The target is a YqcC family protein from Luteimonas gilva.

Target sequence: MVLPRCADNQGRAMSGLHERALASADAIETELRRIGAWRDEPLPEGAYGFRKAFAADTMAFEEWLQFVLLPRVREIVATGGAFPPRSQVGTYAIRNLDGREDCERLIGLLCEFDYLFASA

Starting binder sequence: SFFFFFFFFGGGDLSSKEDVEEFRQLIKYILSTLKKRLKTKGDNSEKTKKRIKYLEEQLRLIDEEQ

Backbone model:
């Protein structure tokens, strides 16, 4: 077993899945920023009181990506935690973003994100 | 199989049979639409094929849990 020491602050618990999920999260953030969907201001506190999937009752899908999905993925990576066995973020991305040309790459990234868990 | 429906939704109990069935029907609807578009010469893109493949895998995983 050969784990490089350069990953010691988080890498002792990191698996190949954690590494791929983090890379996917970084790519999603980069793309959200590229298309102008990344907000600099926080959401109102009440936005986090959502009761519907993807927080559809309190925020836009892009806001859910930025403020809910990506922080959760990064938290799991940082703590060496277990990911859920399933993800359907790509399904909602297709539903919400299909037909917007500026979002085609983002949709692809989110489908690839889900594939990380479908092969488990 | 309850465990396999914890997604990165951040919402309450997303493992309910009603929520899973709604997702299943959504996937079937999108698949039907994309397959129709693939049959026309106007939308035979690699993106459409990748989306169909993705959605078919998601549907397979849901159906295996039933």

All structures and outcomes below came from computational prediction rather than measurement, so real binding may differ.

## Mutant 1: R51N

R51N left the modelled interface about as good as that of the parent, the best design so far. In the binder's third helix, R51 had packed against target I94 and I107 and formed salt bridges with D98 and E104. The shorter, neutral asparagine kept the I94 contact and hydrogen-bonded to D98, suggesting that the charge was dispensable. It was not carried forward.

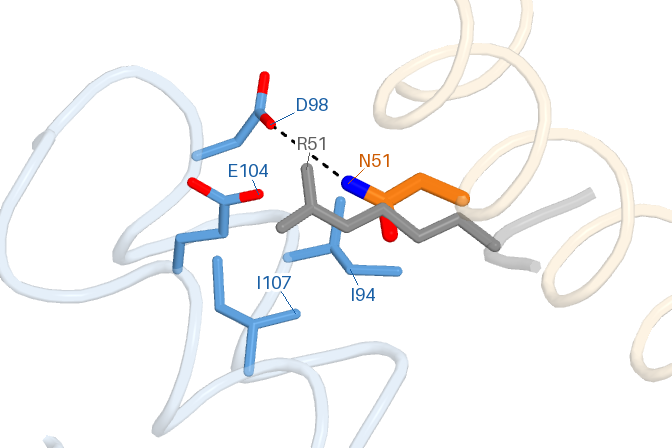
R51N near target I94, D98, E104 and I107, with the old side chain gray, the new one orange and target residues blue. These views use one predicted model apiece and draw its polar contacts as dashes; only those that persist from model to model count as bonds in the text.

## Mutant 2: G12W

With G12W, predicted binding hardly changed, and the parent stayed. The binder's loop glycine had made no steady contact, whereas tryptophan lay against target F54. However, the pose shifted and binder Y54 lost its hydrogen bonds to target T91, possibly cancelling any gain.

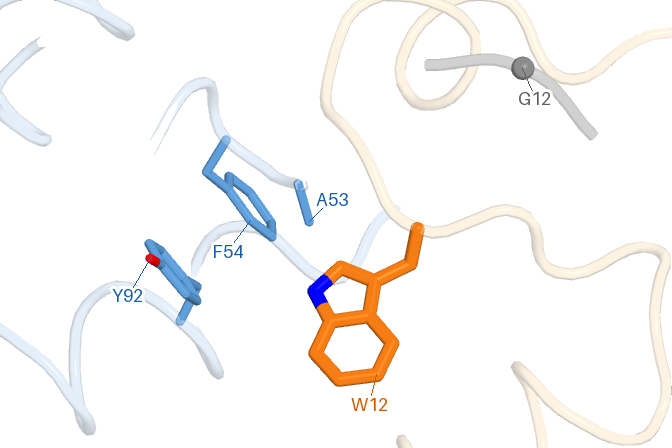
G12W near target A53, F54 and Y92, with the old binder laid onto the new pose.

## Mutant 3: F7D+L14V

F7D+L14V was expected to bind about as well as the parent and was not kept. In the binder's loop, F7 had only grazed target R86, S87 and Q88, and aspartate found no steady partner. V14 picked up packing against target A53. Little was given up, and apparently little gained.

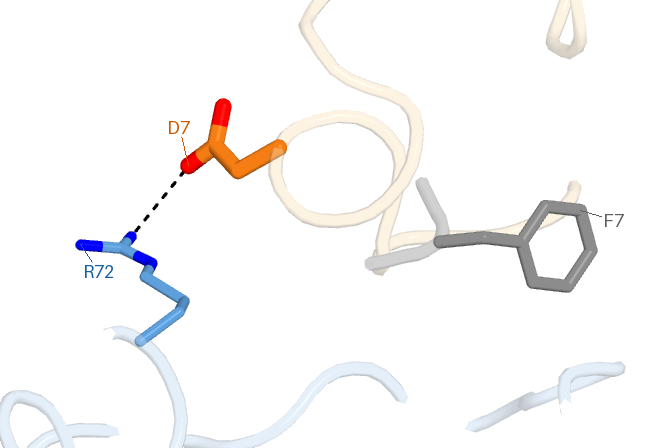
F7D and target R72, with the old binder laid onto the new pose.

## Mutant 4: Y54R+I62W

Y54R+I62W was expected to be a weaker binder and was dropped. No reliable pose emerged. Binder Y54 had nestled among target G90, T91, I94, C111, D114 and Y115, with hydrogen bonds to D114, T91 and the nearby backbone. Binder I62, further along the third helix, had merely brushed target R86 and Q88. Losing the tyrosine was the likelier cause, although neither replacement was tested alone.

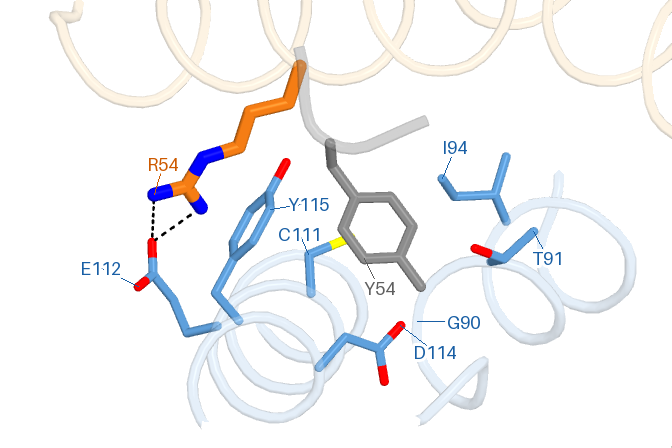
Y54R among target G90, T91, I94, C111, D114 and Y115.

## Mutant 5: F4I

F4I made no appreciable difference to the modelled interface and was set aside. In the binder's first helix, F4 had only skimmed target R86, and isoleucine made no lasting contact, so there was probably little to lose.

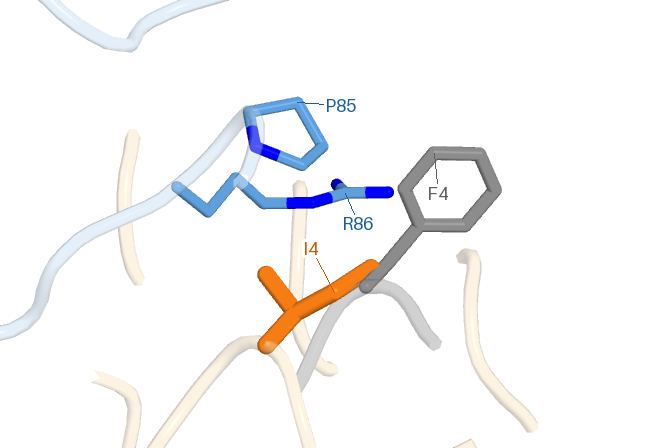
F4I near target P85 and R86.

## Mutant 6: Y54L+I62V

The modelled interface deteriorated with Y54L+I62V, and the parent was retained. Again the binder could not be placed with confidence. Leucine is hydrophobic but lacks tyrosine's flat ring and hydroxyl. Together with the arginine mutant, this suggested that the site around target G90, T91 and D114 needed both packing and hydrogen bonding, though binder position 62 had changed each time too.

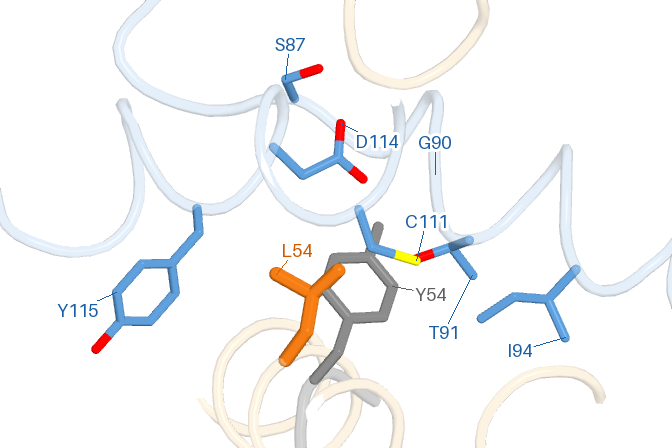
Y54L among target G90, T91, I94, C111, D114 and Y115.

## Mutant 7: G12W+K47S

G12W+K47S was expected to be a stronger binder and became the parent. This time the binder's W12 rested against target A53. In the third helix, K47 had packed against target E104, which the small serine only just reached. Since G12W alone had been neutral, the gain presumably came from K47S or the combination, but the contacts did not show how.

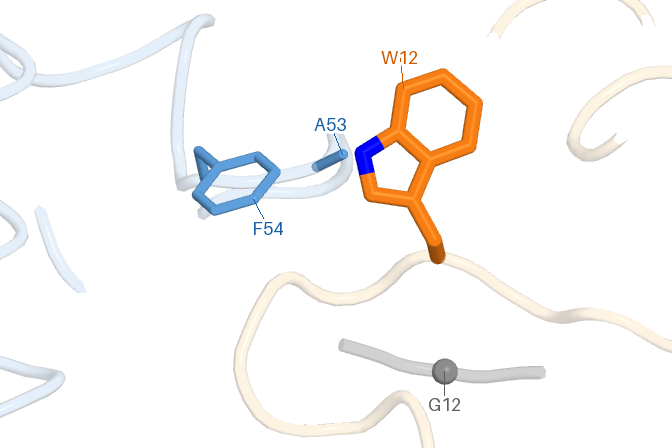
G12W near target A53 and F54, with the old binder laid onto the new pose.

## Mutant 8: I30L+N44H

With I30L+N44H the modelled interface improved, and both replacements were carried forward. L30, in the binder's second helix, packed against target I94 and R95 just as isoleucine had. Loop position 44 had no steady target contact before or after. Leucine generally suits a helix better than isoleucine, which may have helped, but the two effects could not be separated.

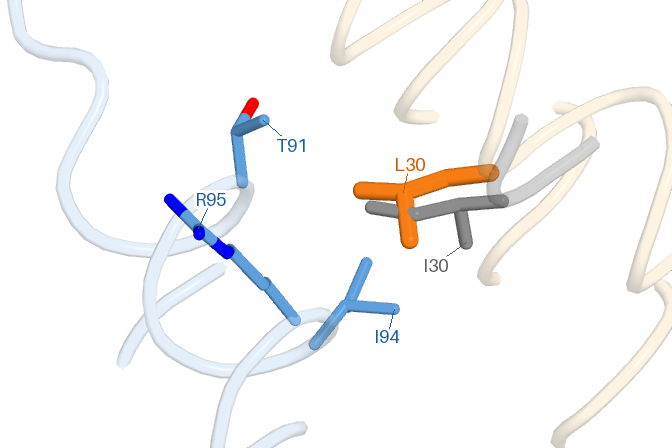
I30L beside target T91, I94 and R95.

## Mutant 9: L26Y

L26Y was expected to be a much weaker binder and was discarded. In the binder's second helix, L26 had lain against target T91 and R95, but tyrosine held only R95. Binder L30 also lost R95, while binder E57 gained packing on target Y115. The larger ring probably fitted poorly and disturbed its neighbour.

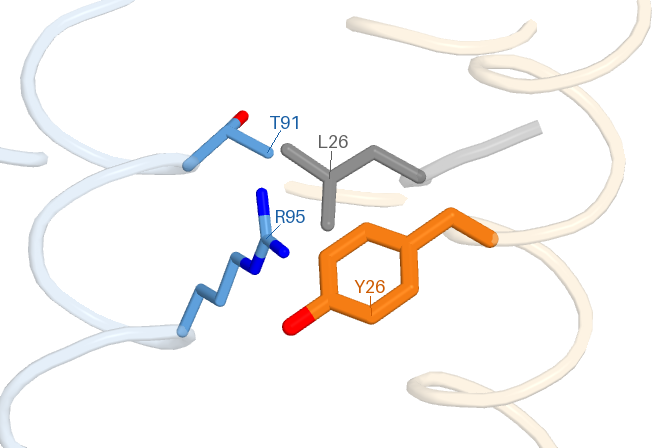
L26Y beside target T91 and R95.

## Mutant 10: F8E

F8E improved the modelled interface, giving a new parent. In the starting design, binder F8 had filled a largely hydrophobic pocket including target L69, V73, F113 and F117, but by now it only grazed R86, S87 and Q88. Glutamate made no steady contact. Removing an underused hydrophobic ring may have let the loop settle, though no new contact accounted for the gain.

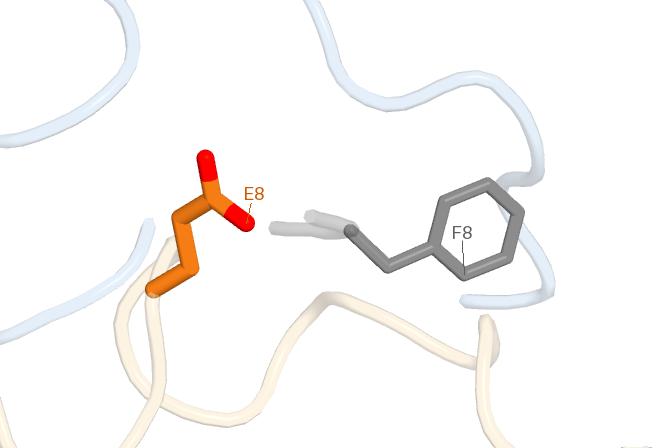
F8E, with the old binder laid onto the new pose and no target residue close enough to draw.

## Mutant 11: F3N

Predicted binding weakened with F3N, so it was not adopted. Neither residue at this position in the binder's first helix steadily touched the target, and binder E8 even gained a salt bridge with target R72. The contacts left the decline unexplained.

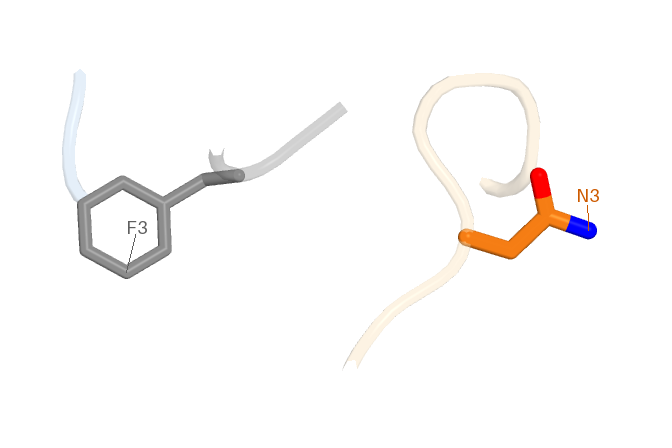
F3N, with the old binder laid onto the new pose and no target residue near enough to show.

## Mutant 12: L26I+R37F

The modelled interface deteriorated under L26I+R37F, leaving the parent in place. Like tyrosine before it, isoleucine at binder position 26 kept target R95 but lost T91. Further along the second helix, R37 had formed a salt bridge with target D98, which uncharged phenylalanine could not replace. Either loss could have been responsible.

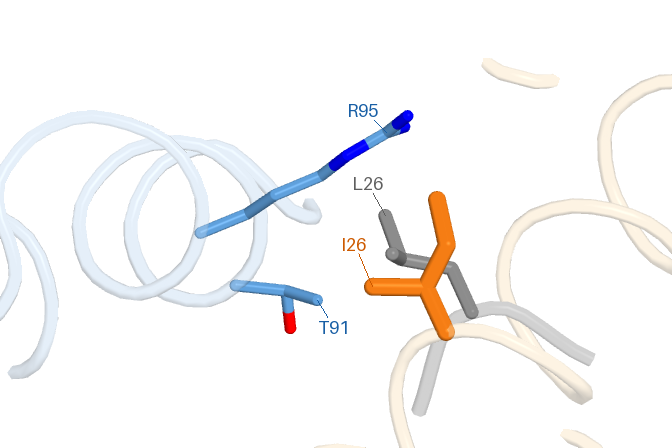
L26I beside target T91 and R95.

## Mutant 13: G10L+Q58T

G10L+Q58T was expected to bind far more weakly and was rejected. Binder G10 had brushed target W64, whereas L10 packed on target F54 and formed a backbone hydrogen bond with it. In the third helix, Q58 had packed against and hydrogen-bonded to target Q88, which the shorter threonine scarcely reached. The pose shifted, and binder S47 lost a hydrogen bond to target E104. The new loop contacts apparently could not compensate.

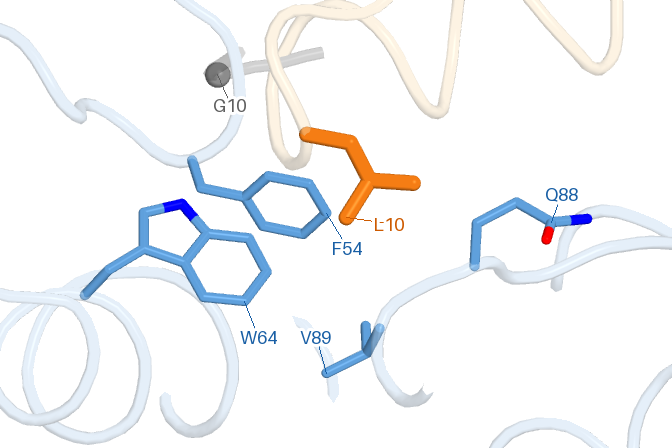
G10L near target F54, W64, Q88 and V89, with the old binder laid onto the new pose.

## Mutant 14: F4Y+L30R

With F4Y+L30R the modelled interface deteriorated sharply, and neither replacement was kept. The prediction gave no dependable pose. Binder F4 had had no steady contact, so suspicion fell on position 30, where a long, positive side chain replaced leucine next to the target's hydrophobic I94 and positive R95.

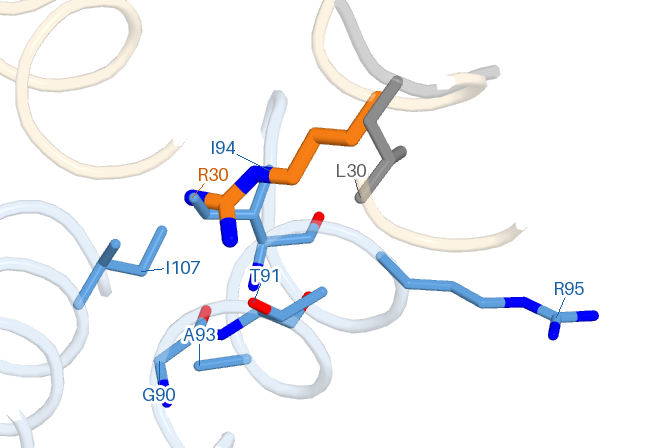
L30R near target T91, I94, R95 and I107, with the mutant laid onto the earlier design's pose.

## Mutant 15: G10A+L30Q

G10A+L30Q was expected to be a far weaker binder, and the parent stood. It too lacked a trustworthy pose. Neutral glutamine at binder position 30 suggested that polarity, beyond charge, was unwelcome against target I94 and R95. However, binder G10, near target W64, had now been replaced in two very poor mutants, so lost loop flexibility was also plausible.

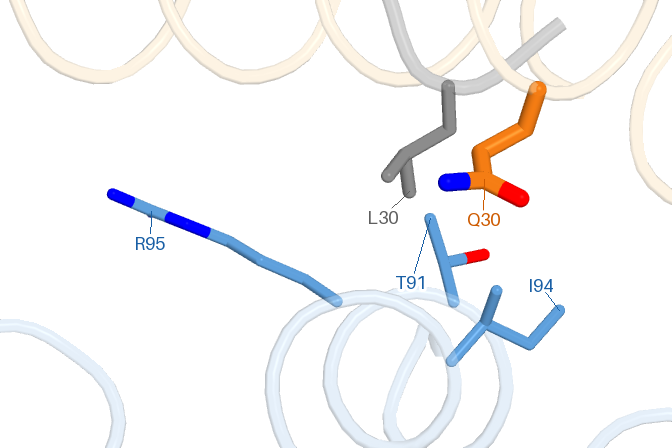
L30Q beside target T91, I94 and R95.

## Mutant 16: E57F

E57F was expected to be a stronger binder and took over as the parent. In the binder's third helix, E57 had hardly touched target Y115, while phenylalanine packed against both Y115 and A118, probably covering this hydrophobic patch better than a carboxylate could. Binder D13 also gained packing on target P84, and binder Q58 a hydrogen bond to the backbone of target S87.

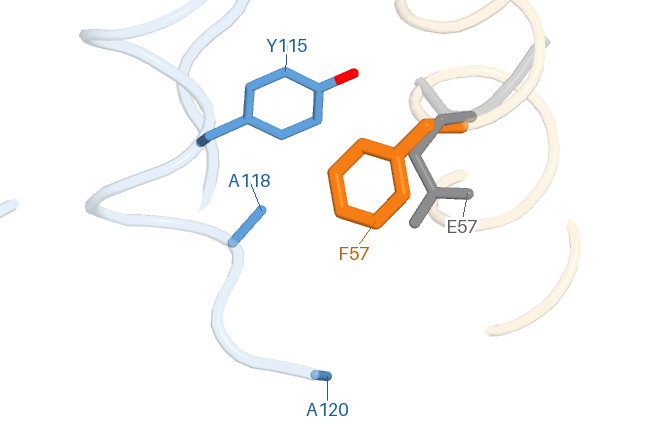
E57F beside target Y115, A118 and A120.

## Mutant 17: F5Y+K50R

F5Y+K50R worsened the modelled interface and was dropped. Binder F5 had skimmed target Y48, but Y5 had no steady contact, nor did either residue at binder position 50. The pose shifted, separating binder F4 from target Y48 and breaking backbone hydrogen bonds from binder G10 and G11 to target W64 and F54, respectively. These conservative replacements seemed to act indirectly.

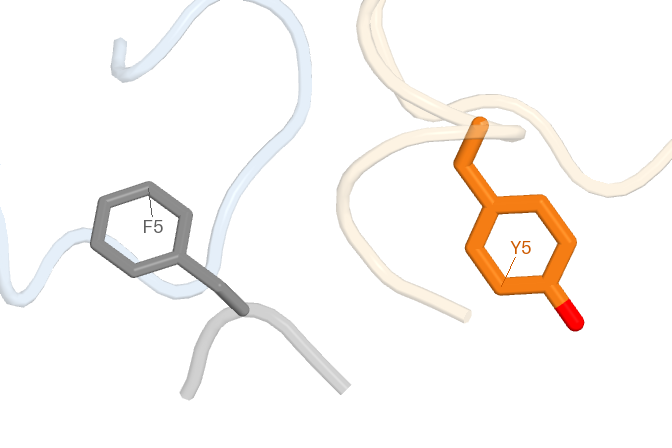
F5Y, with the old binder laid onto the new pose and no target residue within drawing range.

## Mutant 18: F3N+F23M

For F3N+F23M, predicted binding was essentially unchanged, so the parent remained. Binder N3 again had no steady contact. In the second helix, F23 had packed against target F54, Q88, T91 and Y92, of which methionine kept only Q88. As the pose shifted, binder F4, F7 and G10 lost contacts with target Y48, F50 and W64. Meanwhile binder F9 gained target L69 and V73, and binder E8 hydrogen-bonded to the target's Q88 backbone, perhaps balancing the losses.

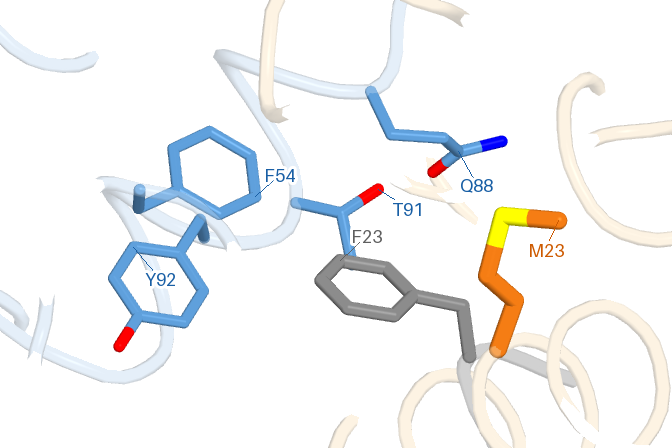
F23M among target F54, Q88, T91 and Y92.

## Mutant 19: L26H+I62V

L26H+I62V was expected to be a weaker binder and was not kept. Binder H26 packed on and hydrogen-bonded to target R95 but lost T91, as had every replacement there. Binder V62 gave up a faint touch on target Q88. The pose moved, with binder F9 trading target I76 for L69, V73 and F113, and binder F4 and F7 leaving target Y48 and F50. The lost T91 packing was a plausible contributor.

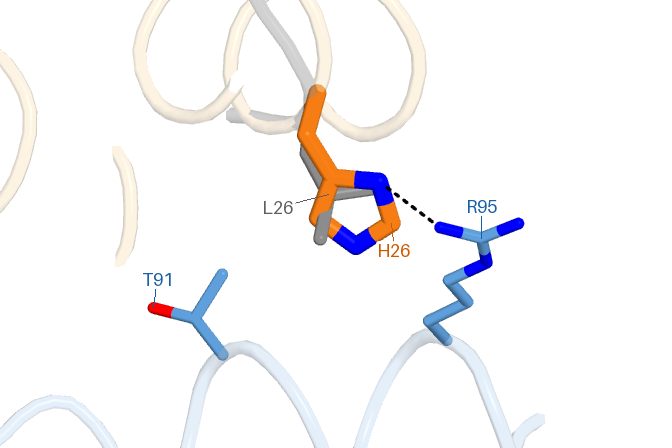
L26H beside target T91 and R95.

## The final design and what the target favors

The best design was mutant 16, carrying F8E+G12W+I30L+N44H+K47S+E57F. Its modelled interface was confident and far better than the starting one.

Final binder sequence: SFFFFFFEFGGWDLSSKEDVEEFRQLIKYLLSTLKKRLKTKGDHSESTKKRIKYLEFQLRLIDEEQ

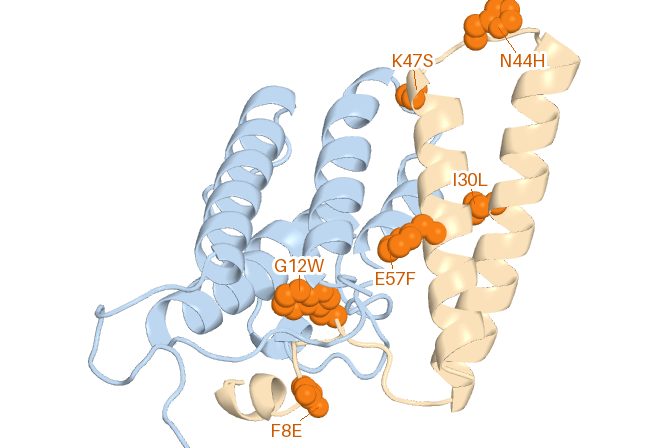
The whole final complex, with the target pale blue, the binder pale orange and side chains that differ from the start as orange spheres.

The predictions favored helical packing around target T91, I94 and R95. Binder Y54 supplied a ring and hydrogen bonds beside target G90 and D114, leucines at binder positions 26 and 30 covered the T91 to R95 stretch, and binder L55 added packing on T91 and I94. An aromatic residue at binder position 57 suited target Y115 and A118, the clearest gain from a single new side-chain contact.

In the binder's loop, W12 ended up in the pocket first held by F8, against target W64, L69, V73, F113 and F117, pointing to a preference for a large aromatic group there. Binder G10 and G11 provided backbone hydrogen bonds, though this region rearranged readily. Polar support came from binder R37 with target D98, binder S47 with target E104, and binder Q58 with target S87 and Q88. Binder R51 and F23 made broad contacts but appeared more replaceable.

The predictions argued against replacing binder Y54, reshaping L26 or putting polar residues at position 30, and suggested caution with G10, R37 and Q58. Most of those warnings rested on paired replacements, with only L26Y tested alone.